Side-chain changes in a minibinder against a bacterial purine nucleoside phosphorylase

The starting design was an 81-residue minibinder that laid a β-sheet against a helix of its target, a bacterial purine nucleoside phosphorylase, or possibly one domain of it. Every structure and outcome described here came from prediction, and nothing was measured.

Target sequence: MKKHYTVYTANKKNKLKPIYKNLKLNNMPIIKMNQTHSNIIHTITEKPNQALITITNTDGLITSLKNIGLAIKFADCMPIIIQAHHHLCVLHSGRKGTQKKILTKAIKQLKKLTKKDQDYHIWLGPHISNTHYEIDPIKKTTFNMLAETIAQLKSEINLAKNKLIIHSECTHTSNNFYSYRGDNHTKKRNYIICYQH

Starting design: MSAEEREAAEKAAELVKKNAPEIKIESVEAERVGDTILVFLYTKKGIILFFFSDDGDTPVVVVVLSTGGDYKEVGLLELKK

Predicted structure:
Amino acid sequence: MKKHYTVYTANKKNKLKPIYKNLKLNNMPIIKMNQTHSNIIHTITEKPNQALITITNTDGLITSLKNIGLAIKFADCMPIIIQAHHHLCVLHSGRKGTQKKILTKAIKQLKKLTKKDQDYHIWLGPHISNTHYEIDPIKKTTFNMLAETIAQLKSEINLAKNKLIIHSECTHTSNNFYSYRGDNHTKKRNYIICYQH
Amino acid sequence: MSAEEREAAEKAAELVKKNAPEIKIESVEAERVGDTILVFLYTKKGIILFFFSDDGDTPVVVVVLSTGGDYKEVGLLELKK
Repeated sequence: MKKHYTVYTANKKNKLKPIYKNLKLNNMPIIKMNQTHSNIIHTITEKPNQALITITNTDGLITSLKNIGLAIKFADCMPIIIQAHHHLCVLHSGRKGTQKKILTKAIKQLKKLTKKDQDYHIWLGPHISNTHYEIDPIKKTTFNMLAETIAQLKSEINLAKNKLIIHSECTHTSNNFYSYRGDNHTKKRNYIICYQH
Repeated sequence: MSAEEREAAEKAAELVKKNAPEIKIESVEAERVGDTILVFLYTKKGIILFFFSDDGDTPVVVVVLSTGGDYKEVGLLELKK
């Protein structure tokens, strides 16, 4: 299960603008999402003419094209990268996206596109941990986004035949990442930008 | 954790101690999701993940993660009961 994509991370420690400048100098367009906590996934079939474009009302992107930067912004929600053979997929999945099964939808779409259900490379990025994701302050209940995400993967693919990597840092407790809940509802965001080559 | 989740967590920890005693378990989390109990064993090298299915005989699939801001591949650990 060999990885054929590059990942850039912008966070508290690494600035976004140098990443954009570097990719622009290499004639690589970047596609951003106007993320709405949906389960909508947009497929990119043509190289954009602009260096930077935004797809409205989407929380996922899929492409078979090489050397196109796919961007996810996040601050507690989980960024997900899936390479299914020659298709690169990025997802933004928070509580709502997880409950609307954006990951299940993406895997089903990738299975149809590739006609394969193994040898995927799946990366689950930094996100808010269960202990810091209270959803009901009266009952003190929390949402375990990682556990639900893993259950959805297991229901769609054989994890023993695919590569799964989980970034263990919690955005709330880590000094590396902005956290909406941990940083006073900051408007600042972390970014993952990836492209396949 | 419920009693069944605690039992699954204890079983997972026992399997790691039996099959990979060099791994130090830092903490444990378990949660029922549908017909499966997920057990997360947190280690310095990453997370060991167990699935205890209601209709399964043995836990399936163990995943180990990267650490810090860089991730490192740690091999899939298969554990026998």

The binder's Val33, Leu38, Phe40, Leu49 and Phe51 covered a helical face made of the target's Leu146, Ala147, Ile150, Ala151 and Lys154, with Phe51 also reaching target Leu159. At one edge, binder Glu29 hydrogen-bonded to the target's Asn130 and Asn144, and binder Glu31 to Asn144. Further along the binder, in a loop, the Gly69 backbone hydrogen-bonded to target Glu169, Tyr71 rested on target Trp123 and Ile165, and Glu73 formed a salt bridge with target Lys163. Each variant was made from the best design so far, the baseline, and compared with it.

With binder glutamate 73 changed to phenylalanine, predicted affinity held steady. The glutamate had lain against the target's Lys163 and paired with its charge, which a phenyl ring cannot do. That hinted that the salt bridge was dispensable, although the variant could not be placed reliably on the target. The starting design remained the baseline.

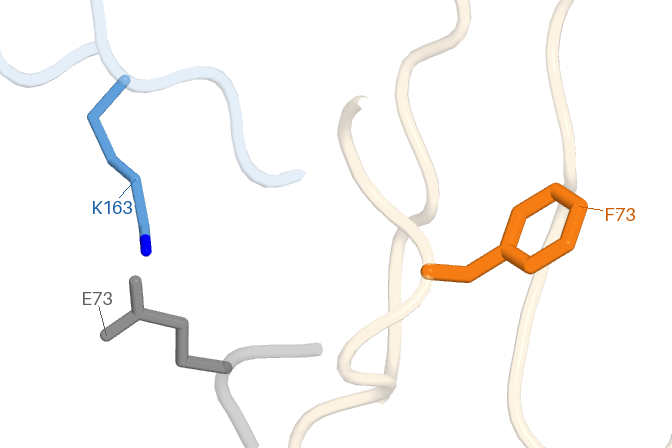
Glutamate 73 to phenylalanine near target Lys163, with the variant laid onto the earlier pose and, as in all close-ups, the old side chain gray, the new one orange and target residues blue. These views use one predicted model apiece and draw its polar contacts as dashes; the discussion ignores those that don't recur across predictions.

Changing phenylalanine 51 to tyrosine, in the third strand, had a neutral influence on modelled binding. The ring kept the target's Lys154 and Leu159 but left Ile150. Elsewhere, binder Thr36 gained a hydrogen bond to Lys154, while binder Val33 came off target Ala147. Gains and losses may have cancelled, and the change was not kept.

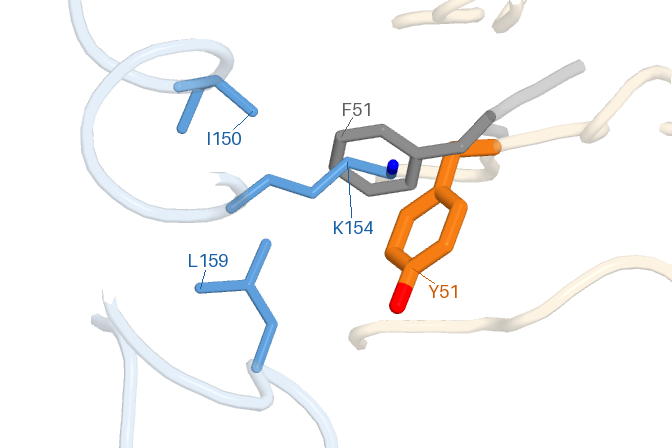
Phenylalanine 51 to tyrosine, with target Ile150, Lys154 and Leu159.

The valine 33 to glutamine variant was predicted to bind on a par with the baseline. In the first strand, valine had covered the target's Ala147 and Ala151; glutamine held only Ala151, while binder Ile47 picked up target Ile166. The position seemed to tolerate a longer, polar side chain without profiting from it, and valine stayed.

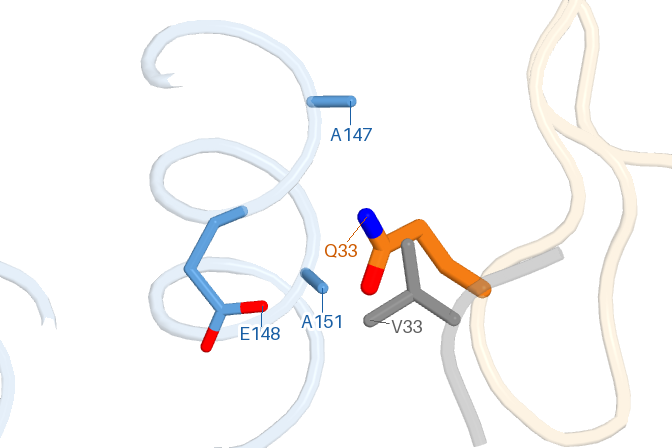
Valine 33 to glutamine, with target Ala147, Glu148 and Ala151.

For glutamate 31 to arginine together with tyrosine 42 to arginine, the computation gave weaker binding. Glu31 had hydrogen-bonded to the target's Asn144 and lain against Ala147, whereas Tyr42, in the second strand, had only grazed target Leu146. No dependable pose emerged. Adding positive charge against a lysine-rich target may have been unfavorable, but the two changes could not be separated, and both were dropped.

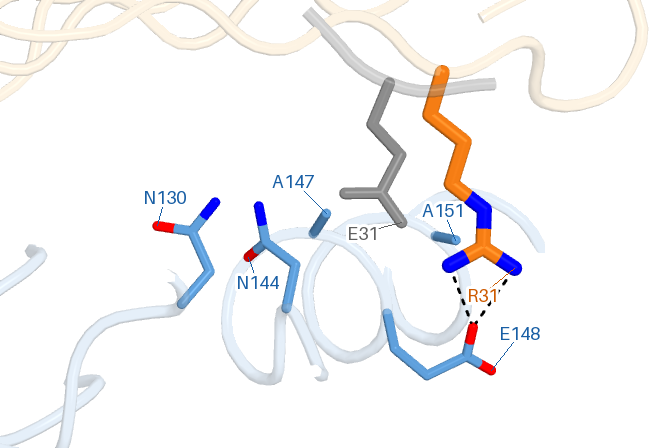
Glutamate 31 to arginine, with target residues including Asn130, Asn144 and Ala147.

When glutamate 31 to arginine was paired with phenylalanine 40 to asparagine, predicted affinity went down. Phe40, in the second strand, had covered the target's Leu146 and Ala147, a nonpolar surface that a small amide would be expected to suit poorly. With the pose uncertain and Glu31 replaced as well, either change could have been responsible. The baseline stood.

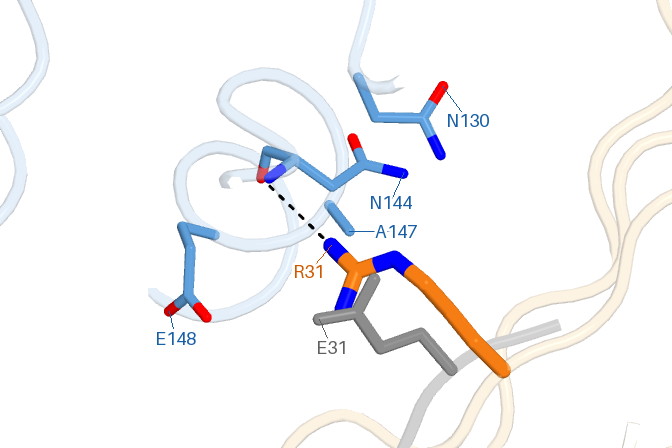
Glutamate 31 to arginine, with target Asn130, Asn144, Ala147 and Glu148.

Phenylalanine 40 to valine, combined with valine 61 to leucine, disfavored binding in the model. Valine preserved the hydrophobic character of position 40 but probably lacked the ring's reach toward the target's Leu146 and Ala147. Val61, in the fourth strand, had made no lasting contact with the target, though it could have mattered to the fold. The pose was unreliable, and neither change was retained.

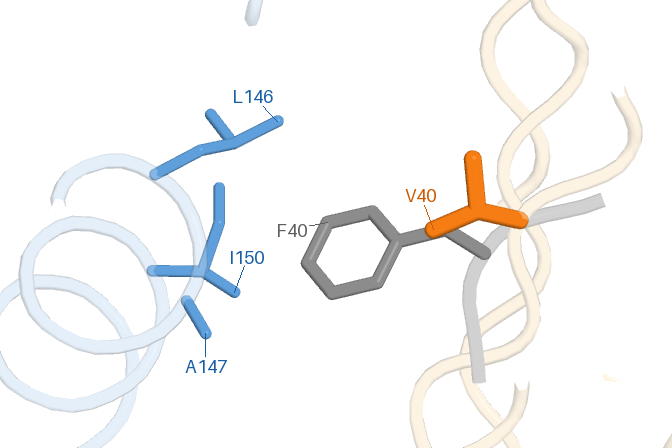
Phenylalanine 40 to valine, with target Leu146, Ala147 and Ile150.

A variant carrying leucine 38 to methionine and phenylalanine 51 to arginine was predicted to underperform the baseline. Both original residues had pressed on the target's Ile150, with Leu38 also on Ala147 and Phe51 on Lys154 and Leu159. A positive charge beside a lysine and two aliphatic side chains seemed the likelier problem, but there was no trustworthy pose and methionine was not tested alone. The pair was discarded.

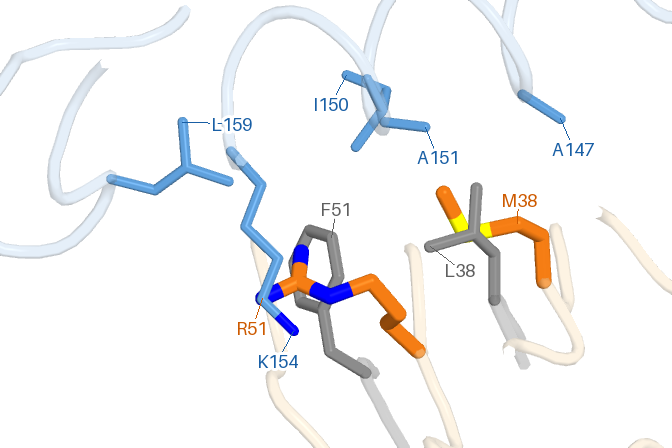
Leucine 38 to methionine and phenylalanine 51 to arginine, with target residues including Ile150, Lys154 and Leu159.

Computed binding was essentially unaltered by valine 61 to isoleucine with valine 63 to leucine. Neither fourth-strand position held a steady target contact before or after, so these side chains probably faced away from the interface. The salt bridge from binder Glu73 to target Lys163 disappeared at no evident cost. The valines stayed.

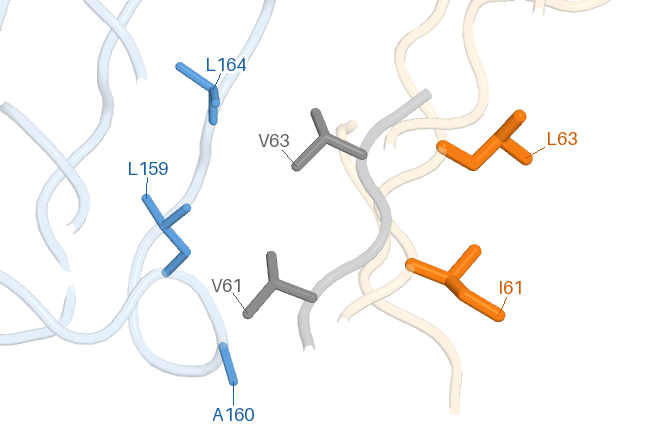
Valine 61 to isoleucine and valine 63 to leucine, with target Leu159, Ala160 and Leu164.

Under phenylalanine 40 to arginine and leucine 76 to alanine, modelled affinity fell. Leu76, in a loop, had merely brushed the target's Ala160, while Phe40 had sat squarely on Leu146 and Ala147. Burying a charge on that surface would plausibly be costly, though the variant had no settled pose in which to check this. Neither change went forward.

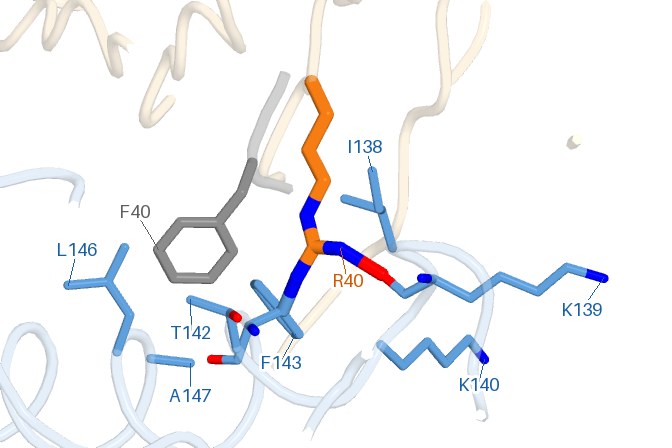
Phenylalanine 40 to arginine, with target residues including Phe143, Leu146 and Ala147.

Leucine 38 to phenylalanine, made with glycine 69 to proline, was neutral for predicted binding. The larger ring kept the target's Ile150 and exchanged Ala147 for Ala151. Proline, which has no backbone NH and restricts a loop, touched target Thr9 and no longer made the hydrogen bond to Glu169. Binder Glu29 also lost its bond to target Asn144. Contacts were rearranged for no net benefit, so the baseline stood.

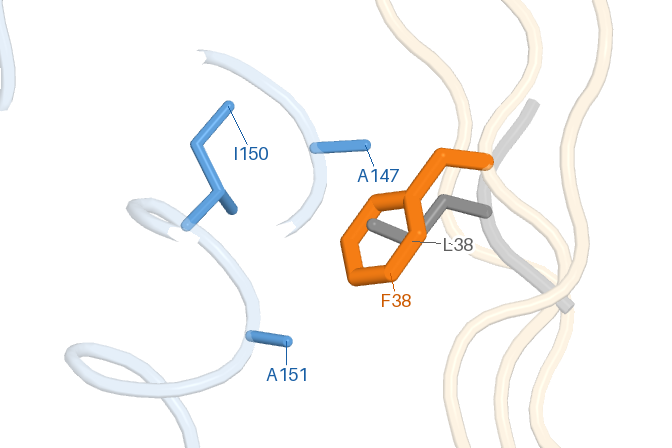
Leucine 38 to phenylalanine, with target Ala147, Ile150 and Ala151.

The variant with valine 33 to serine and threonine 36 to serine paralleled the baseline in predicted binding. Val33 had rested on the target's Ala147 and Ala151, and Thr36, in the second strand, had only skimmed Lys154. The result fitted the earlier tolerance of glutamine at position 33, with the caution that this pose was doubtful. The serines were not kept.

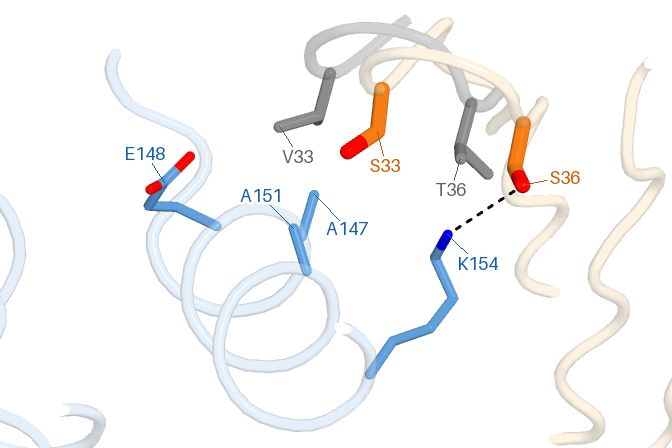
Valine 33 to serine and threonine 36 to serine, with target Ala147, Glu148, Ala151 and Lys154.

Weaker binding was computed for glutamate 29 to threonine with serine 66 to asparagine. Glu29 had reached from the first strand to the target's Asn130 and Asn144, and threonine was probably too short to do the same. Ser66, in the loop, had made only glancing contact with target Ile166, His167 and Ser168. No reliable pose helped to divide the blame, and both were dropped.

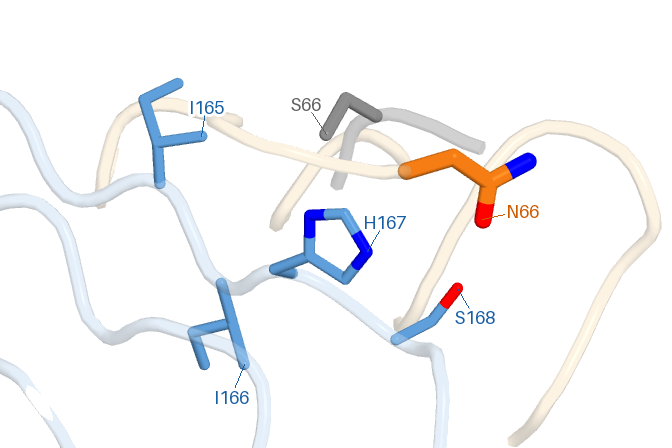
Serine 66 to asparagine near target Ile165, Ile166, His167 and Ser168, with the variant laid onto the earlier pose.

With phenylalanine 40 changed to tyrosine and nothing else, predicted affinity declined. The sole difference was a hydroxyl on the ring that had covered the target's Leu146 and Ala147. The pose was uncertain, but I would infer a snug, nonpolar site, which would also fit the losses in the variants carrying asparagine, valine and arginine there. Phenylalanine stayed.

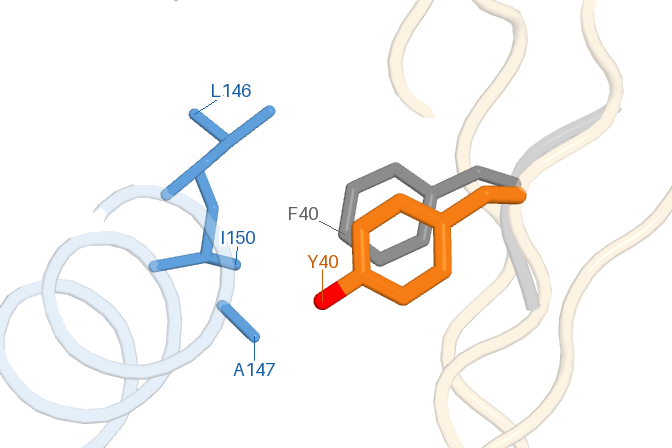
Phenylalanine 40 to tyrosine, with target Leu146, Ala147 and Ile150.

Glutamate 31 to serine, together with threonine 67 to valine, favored binding in the prediction. Serine still lay against the target's Asn144 but gave up the hydrogen bond and the contact with Ala147. In the loop, where threonine had no stable contact, valine lightly touched target His167 and Ser168. These contacts hardly explained the gain; burying less polar surface at either position might have helped. This variant became the baseline.

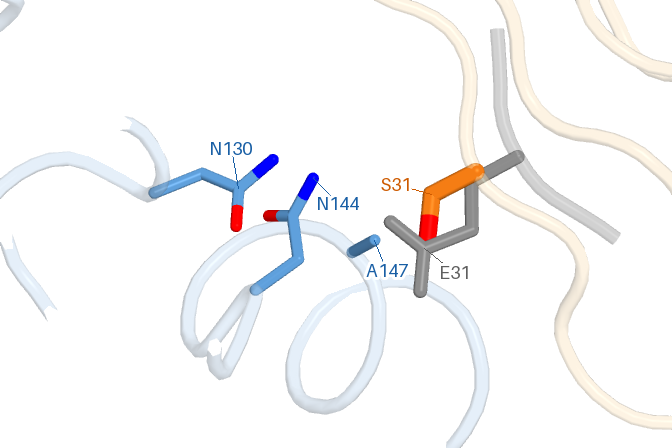
Glutamate 31 to serine, with target Asn130, Asn144 and Ala147.

The leucine 65 to isoleucine and valine 67 to glutamine variant was predicted to match the new baseline. Leucine had grazed the target's Ile165 and Ile166, and isoleucine grazed only Ile165. Glutamine lost valine's light touch on target His167 and Ser168. Such marginal loop contacts apparently counted for little at this stage, and neither change was adopted.

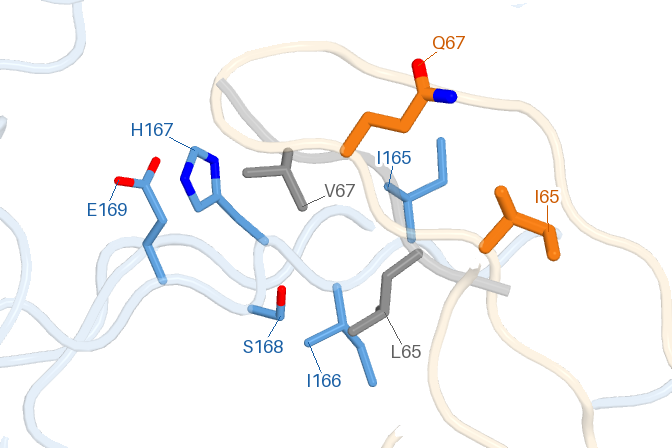
Leucine 65 to isoleucine and valine 67 to glutamine, with target Ile165 through Glu169.

Tighter binding was computed for leucine 49 to isoleucine with serine 66 to threonine. Isoleucine sat on the target's Ile150 as leucine had, and threonine skimmed target Ile166 alone, where serine had also skimmed His167 and Ser168. The contacts offered no clear reason. Both new residues are β-branched and favor an extended backbone, so they may have steadied the binding conformation. Both were carried forward.

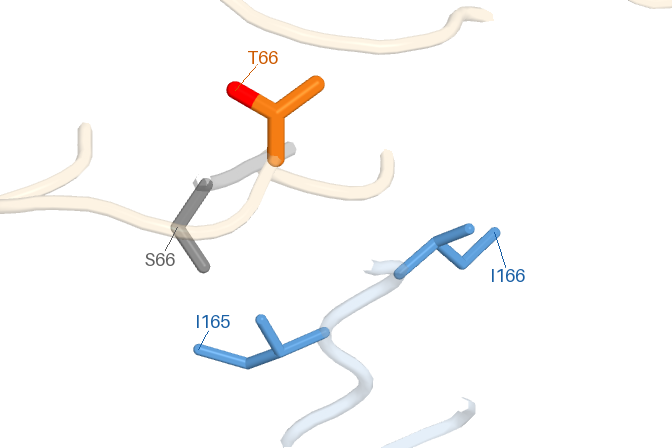
Serine 66 to threonine, with target Ile165 and Ile166.

Under leucine 65 to glutamate, predicted affinity rose. In the baseline, Leu65 had by now formed a main-chain hydrogen bond with the target's Ile166. Glutamate preserved it and added a salt bridge to target Lys163, and the pose shifted. This gain belonged to one change, plausibly because the charge pair secured the backbone pairing beside it. A partner for Lys163 seemed more useful here than it had at position 73, and Glu65 joined the baseline.

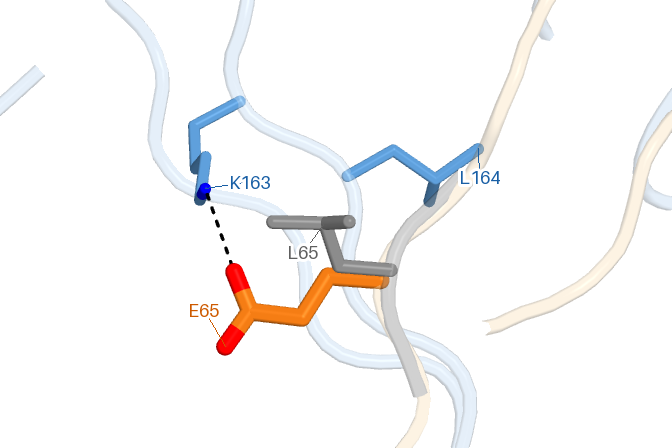
Leucine 65 to glutamate, with target Lys163 and Leu164.

Leucine 76 to glutamate, with glutamate 78 to glycine, favored modelled binding. Neither loop residue had a persistent target contact in the baseline. Afterwards Glu76 just reached the target's His197 and Gly78 had none, but the pose shifted and binder Thr66 settled onto target Ser168. The benefit was probably indirect and could not be assigned to either change. Both were kept.

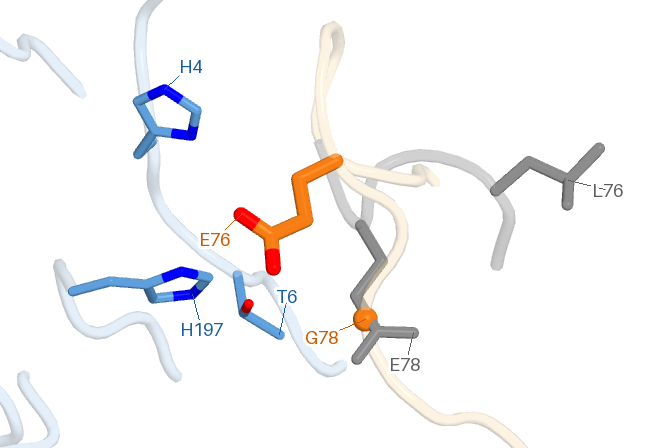
Leucine 76 to glutamate and glutamate 78 to glycine, with target His4, Thr6 and His197 and the old binder laid onto the new pose.

That variant was the best overall, predicted to bind far better than the start and with a confidently modelled interface. It carried Ser31, Ile49, Glu65, Thr66, Val67, Glu76 and Gly78.

Final design: MSAEEREAAEKAAELVKKNAPEIKIESVEASRVGDTILVFLYTKKGIIIFFFSDDGDTPVVVVVETVGGDYKEVGELGLKK

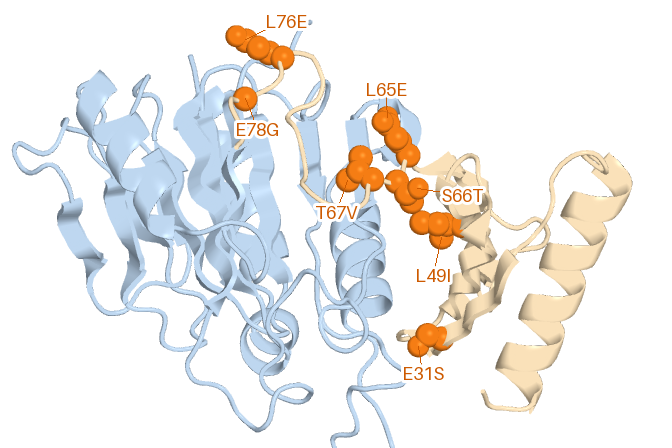
The whole final complex, with the target pale blue, the binder pale orange and side chains that differ from the start as orange spheres.

The predictions favored, first, hydrophobic cover for the target's helical face from Leu146 to Leu159. Phenylalanine at binder position 40 was the clearest preference, since even tyrosine fared worse. Leu38, Ile49 and an aromatic ring at 51 surrounded target Ile150, with binder Val60 and Val62 extending the cover to Lys154 and Leu159. Position 33 was more forgiving. Beside target Asn144, the favored design had a hydrogen-bonding glutamate at 29 and a small serine at 31.

They also favored an extended binder segment along the target's strand from Lys163 to His167. In the final model, binder Ile47 and Val64 supplied nonpolar packing, the backbones of Glu65 and Val67 paired with target Ile166, Val67 also bonded to Ser168, and Glu65 matched the charge of Lys163. Beyond that, binder Gly69 and Asp70 hydrogen-bonded to target Glu169 and Asn14 respectively, and Tyr71 lay on target Val7 and Trp123.

What the predictions argued against was a smaller or more polar residue at 40 and, less certainly because they came only in paired changes, arginine at 31, 42 or 51 and the shortening of Glu29.